# Fitting a nanobody to a response regulator

A methionine sits on a helix in the middle of our site, with hydrophobic neighbours beside it and acidic residues around the rim. It belongs to our target, a response regulator transcription factor from Bacteroidota.

Here is the target: MTKKLLICDDDINIIEMLEIVLDDTPIEIITETDSKKVFDLIKERTPNLVLLDLWMPVVSGDQVLRQIRESEQIGDLPVLIMSAAQDGKEVAMRSGADGYIAKPFDIDELIAKVEELIGMN

And here is the starting nanobody: EVQVVESGGGLVQPGGSLRLSCAASGFTSDYYMLFVGWYRQAPGNQHERVAIILRSGTTNYPDSVKGRFTISRDNAKNTGYLQMNSLKSEDTAVYYCATAWVSSSGEYLLYWGQGTQVTVSS

Modelled complex:
């Protein structure tokens, strides 16, 4: 079965560069720039991992993560948080993230964490 | 103004070699180059990535060019290179570079060059 990664970040440059670097993997990439749509998109597309930017307009990544964790159906879905915020790791872990990557990130580290959390060995 | 410019394309016989360059300019000193990627597109085809080199030096190539193409980068000059050896007619395409950048504050930028034609013909 093809693994699916949902990436939500309002920065189109980050979206495109992640698509570029993950092209070496067999992972199907689903992208979204609007954090308000992420919860419904998870239910529609059933991703195996969600990569969330923490600071997004309107609904922040930690708010999206809390919505996921409060759901009976998808509460255990793996979530990897990316953030440039000084307290981003603390916020991510407190909100129930399965992993955290600081911006600016090492691309090799990002790929490795994605492969780990999405269940590729 | 930021510019990414490819050079080094041309006409070459099968079995020949070319070296492509991808020069980036116009970035302030707080940006650094995350990766350089080379893509190609022949008429009627989708873009195909032929090489990528990360800031760490990690490289990746598809099987179609592995062993024949070598990507490298010179961070002091903000330039990427693609050495193409043992060229085949199937390598004929417009070659594009992509450069990805990040600032110390976490701002990300991605720029594509305009393309350089490579033609392998006897």

Every structure is computed, and each shift in binding reflects how a prediction model scores the interface, with nothing measured. Residues are numbered sequentially along each chain, without an antibody scheme.

At the start, the binder's F35, A100 and Y108 gather around that methionine, target M17, while its framework R49 forms a salt bridge with target D24. Each design changes the best binder so far, which we call the template.

## CDR2 and the acidic rim

We begin with L54Y and G106A, and predicted affinity is higher. In CDR2, the tyrosine keeps the leucine's contact with target I107 and adds a hydrogen bond to target D24. In CDR3, the alanine rests on target K103 and P104, where glycine had no steady partner.

Meanwhile, binder F35 loses target I107, and binder S56 loses its hydrogen bond to target D108. The new contacts presumably outweigh those losses, though we cannot divide the credit. Both changes enter the template.

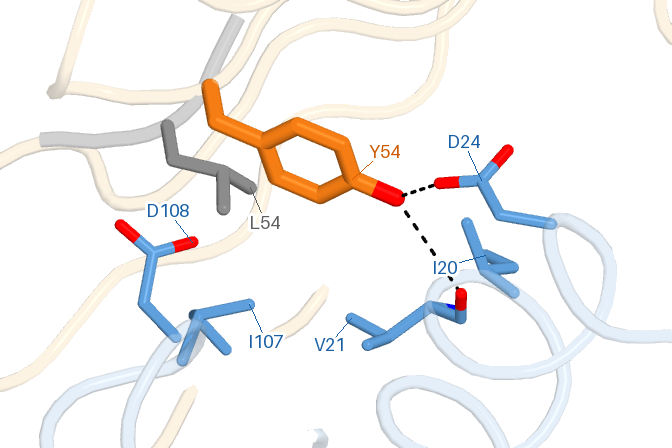
L54Y is shown with the old side chain in gray, the new one in orange, and target residues including D24 and I107 in blue. The close-ups each come from a single predicted structure, whose polar contacts are dashed; the text counts only contacts that most of the models share.

With Y54N and L110H, the design is predicted to bind far more weakly. The template's Y54 lies against target I107, and its L110 against target E16 and I20. More polar side chains may cover those isoleucines poorly, but the model cannot place this design reliably, so that remains an inference.

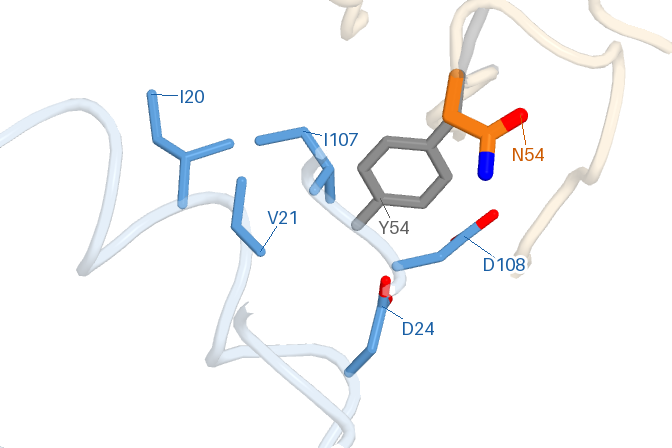
Y54N is laid onto the template's pose near target V21, D24 and I107.

## Around the central methionine

Now take L34F with I52N, which is far inferior by the score. In the template, L34 of CDR1 touches target M17, while I52 of CDR2 only grazes target I20 and D24. No dependable complex emerges to tell us whether the added bulk or the added polarity is responsible.

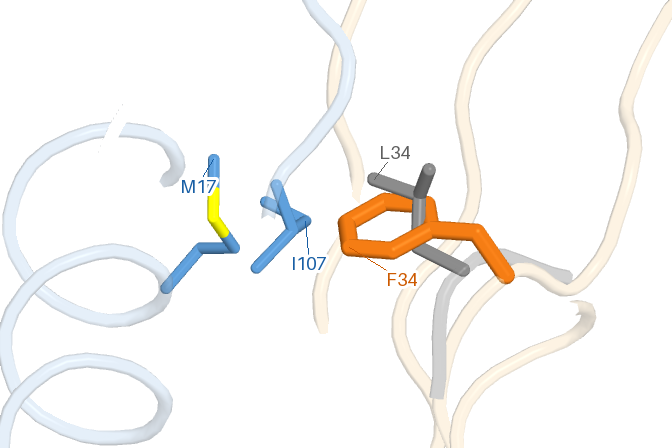
L34F appears with target M17 and I107.

Pair F35W with A106Y, and predicted affinity is much lower. The template's F35 sits on target M17, I20 and V21, and its A106 meets target K103 and P104. Both replacements are larger, so crowding is plausible, although their positions are too uncertain to show it.

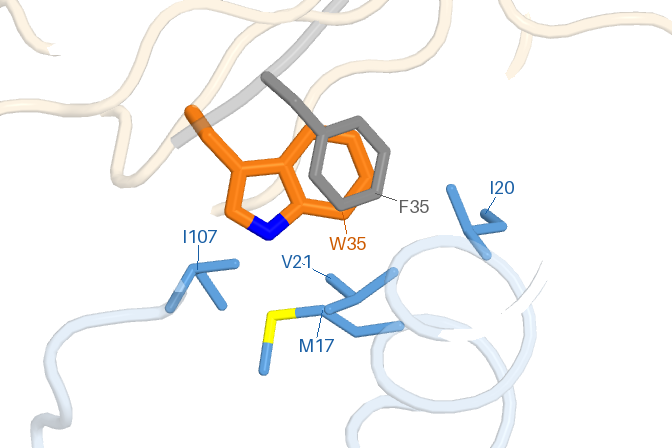
F35W is drawn beside target M17, I20, V21 and I107.

The design carrying Y108F and L110G is predicted to bind much more weakly. The template's Y108 touches target I14, M17, K103, P104 and F105. It also hydrogen bonds to the backbone of target F105 and, through its own backbone, to target N13. Phenylalanine lacks the hydroxyl, and glycine removes the side chain covering target E16 and I20. Either loss could matter, and we get no trustworthy pose.

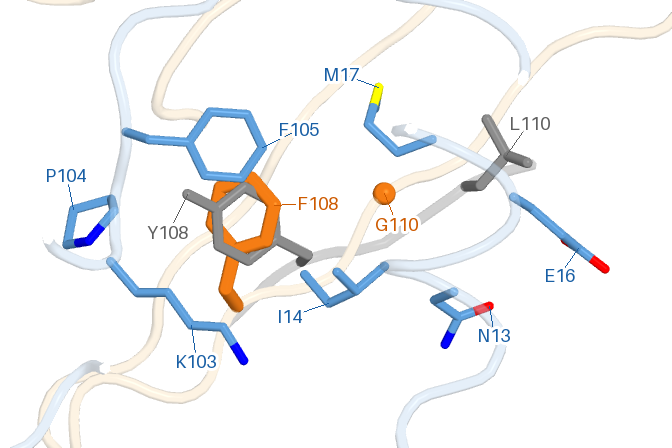
Y108F and L110G are shown with target I14, E16, M17 and F105.

For L34G with Y108D, predicted affinity is far lower. Both original side chains touch target M17, and without them the binding arrangement is unresolved. Glycine offers no side chain and aspartate is costly to bury, so the design probably gives up hydrophobic cover at the centre.

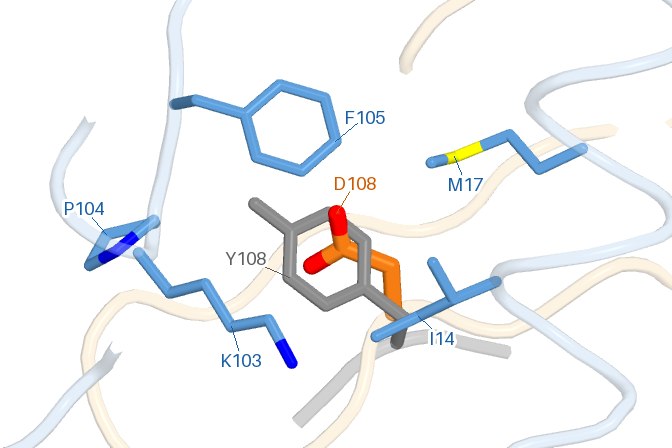
Y108D is overlaid on the template's pose among target I14, M17, P104 and F105.

Next come F35M and Y54D, and the result is far inferior by the score. Binder M35 still reaches target M17 and I20, but trades target V21 for I107. Binder D54 touches target I107 and hydrogen bonds to its backbone, yet loses the tyrosine's bond to target D24 and sits close to target D106. Repulsion between the neighbouring aspartates is a likely cost. Binder A106 also lets go of target K103 and P104.

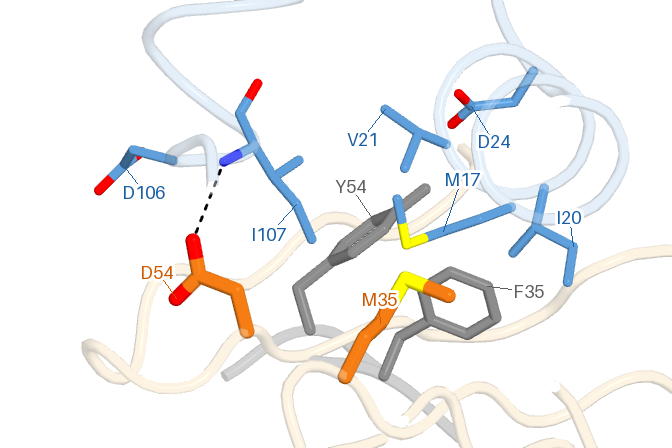
F35M and Y54D appear with target M17, I20, D24, D106 and I107.

## CDR3 between the helix and the loop

Combining A106L with Y108F gives lower predicted affinity. The leucine keeps target P104 but loses K103. The phenylalanine holds most of the tyrosine's contacts, but neither packs against target F105 nor bonds to its backbone. This suggests that the hydroxyl helps secure CDR3, though the leucine may share the blame.

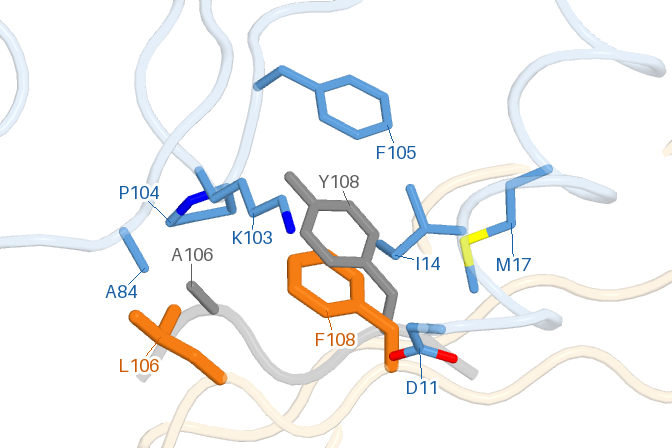
Y108F and A106L are drawn near target M17, K103, P104 and F105.

With T28S and L110F, predicted affinity is essentially unchanged. Binder position 28 has no steady contact either way. Binder F110 keeps target E16 and I20, adds target N13 and M17, and makes a backbone hydrogen bond to N13. In the framework, Y39 gains a hydrogen bond to target D23, and W112 reaches target I20. More contacts evidently need not improve the prediction, and the template stays as it is.

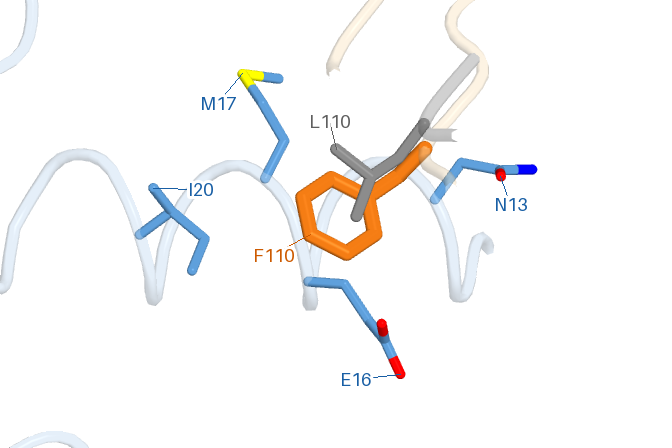
L110F is shown alongside target N13, E16, M17 and I20.

The pair V102T and A106D is inferior by the score. Binder position 102 only brushes target P104, before and after. The new aspartate touches target A84 in place of K103 and P104. You might expect it to pair with that lysine, but no salt bridge appears, so it may be giving up packing for little return.

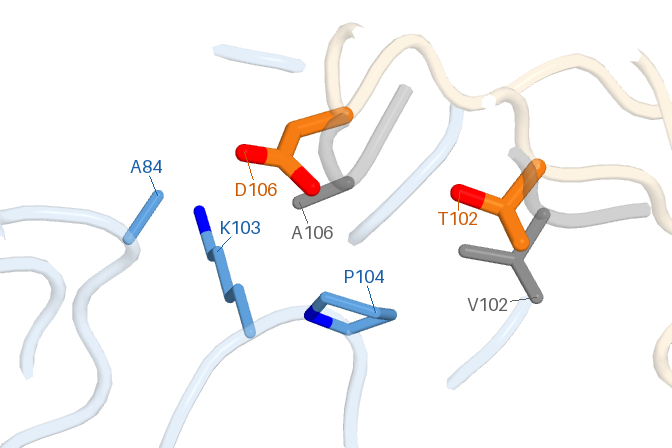
A106D and V102T appear beside target A84, K103 and P104.

When F35M comes with A106N, the nanobody is predicted to bind far more weakly. The changes disturb two footholds, one on target M17, I20 and V21 and the other on target K103 and P104, and no reliable pose results. Both designs with a flexible methionine at binder position 35 fare badly, although neither tests it alone.

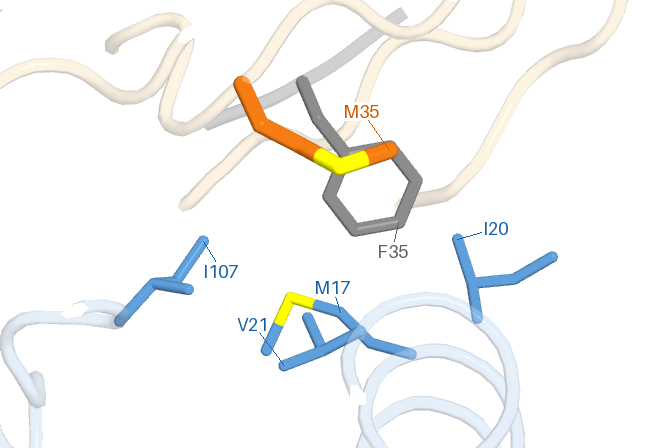
F35M is drawn with target M17, I20, V21 and I107.

Put A100R together with L110F, and predicted affinity is much lower. The template's small A100 sits against target M17. Since L110F was tolerated earlier, suspicion falls on the arginine, whose length and charge may not suit this hydrophobic spot. The modelled complex is too uncertain to confirm that.

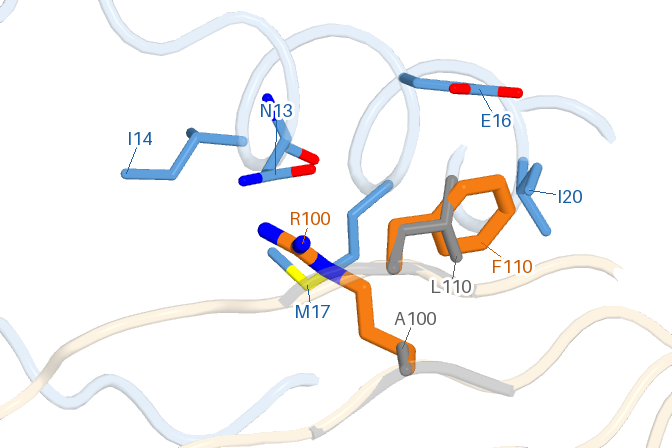
L110F and A100R are laid onto the template's pose by target N13, E16, M17 and I20.

A100V with S103F is far inferior by the score. Valine puts a branched side chain where alanine meets target M17, while phenylalanine replaces a serine with no steady target contact. The branch may fit poorly, but we have no credible placement in which to check.

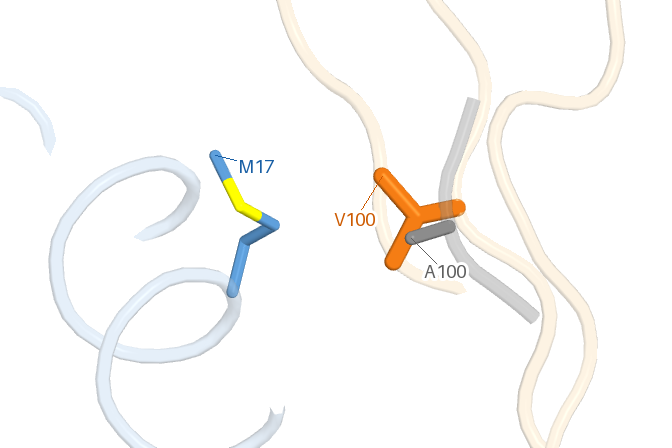
A100V is shown with target M17.

S103I and L109H give a design predicted to bind more weakly. Binder position 103 still has no lasting partner. The histidine skims target N13, as the leucine did, and also M17, while binder S56 regains its hydrogen bond to target D108. These contacts do not explain the decline.

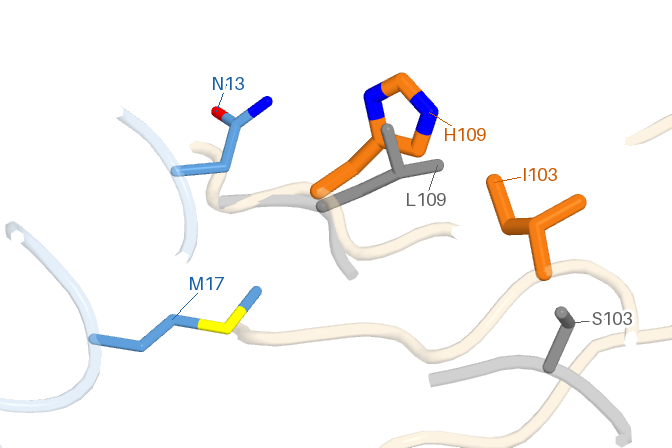
L109H and S103I appear with target N13 and M17.

For A100M plus A106Y, predicted affinity is lower. Binder M100 keeps the contact with target M17, and binder Y106 touches target A84 and P104 but loses K103. Elsewhere, binder Y108 stops packing against target F105, and binder W112 loses its hydrogen bond to target E16. The added bulk may nudge these neighbours aside. Still, this design holds a pose where the one with A100V did not, so size at position 100 cannot be the whole story.

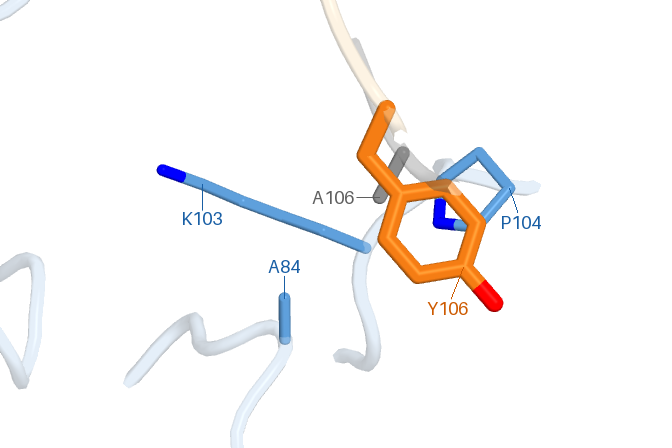
A106Y is drawn beside target A84, K103 and P104.

## Across the helical face

With F35L and N60R, the nanobody is predicted to bind more tightly. The leucine keeps target M17 and I20 and exchanges V21 for I107. The arginine lies against target D24, as the asparagine did. Its charge should suit that acidic rim, though no salt bridge is seen.

Binder Y54 now reaches target V21 and I111, and binder S56 bonds to target D108, while binder Y108 loses target P104. Methionine at position 35 touched the same three residues as leucine, so any benefit there may lie in shape or in how the neighbours settle. Both changes join the template, with the credit undivided.

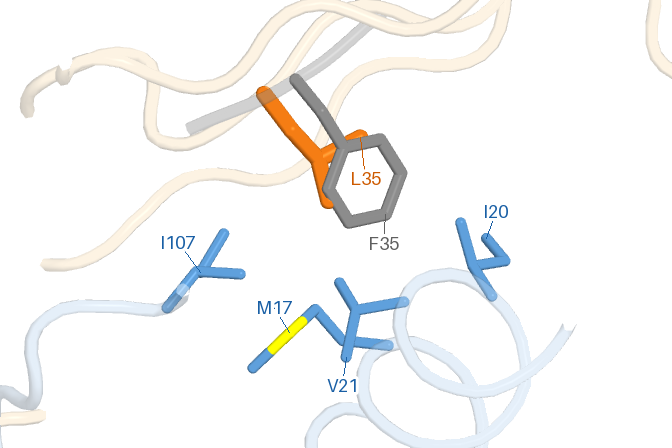
F35L is shown among target M17, I20, V21 and I107.

On this template, A100W with Y108N is far inferior by the score. Tryptophan replaces an alanine that now only grazes target M17, and asparagine removes the ring spanning target I14, M17 and F105. Crowding and lost packing are both plausible, but the model finds no convincing arrangement.

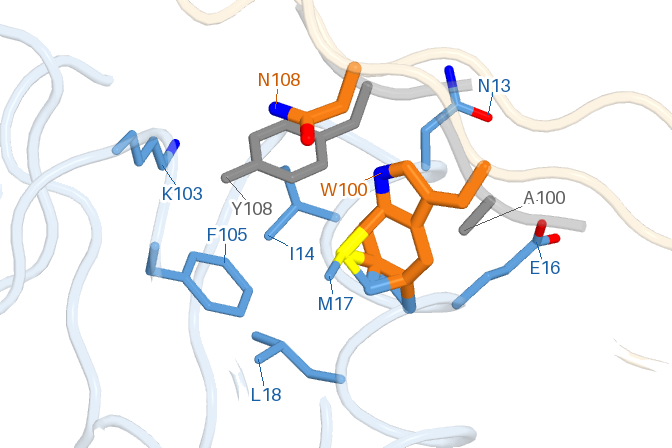
Y108N and A100W appear with target N13, I14, M17 and F105.

## What this surface wants

The best design overall carries F35L, L54Y, N60R and G106A. Its interface is modelled with confidence, and its predicted affinity is far higher than at the start.

Here is its sequence: EVQVVESGGGLVQPGGSLRLSCAASGFTSDYYMLLVGWYRQAPGNQHERVAIIYRSGTTRYPDSVKGRFTISRDNAKNTGYLQMNSLKSEDTAVYYCATAWVSSSAEYLLYWGQGTQVTVSS

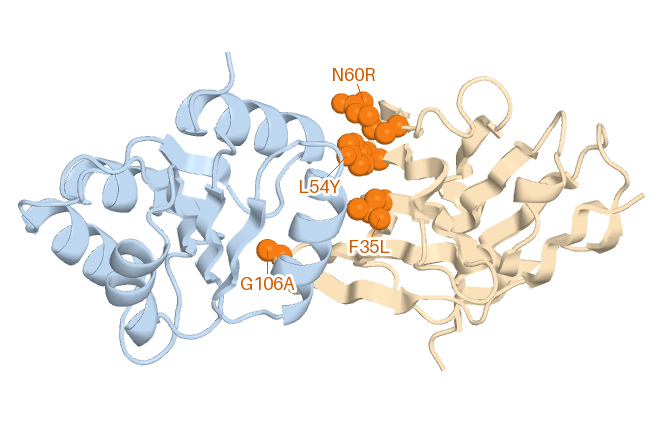
The whole final complex shows the target in pale blue, the binder in pale orange, and the side chains that differ from the start as orange spheres.

The predictions favor hydrophobic cover over the centre. Binder L35 lies on target M17, I20 and I107, and binder position 110 covers target I20 with leucine or, about equally well, phenylalanine. A binder tyrosine flanks each side: Y54 on target V21, I107 and I111, and Y108 on target I14, M17 and F105, with a hydrogen bond to the F105 backbone.

At the rim, they favor positive or polar partners, with binder R49 and R60 at target D24, and binder S56 and T58 at target D108. Alanine is preferred at binder positions 100 and 106, where every design with something larger does worse.

Because the changes come in pairs, the warnings about individual positions are inferences. The predictions argue against aspartate at binder positions 54, 106 and 108, against methionine or tryptophan at 35, and against giving up either flanking tyrosine.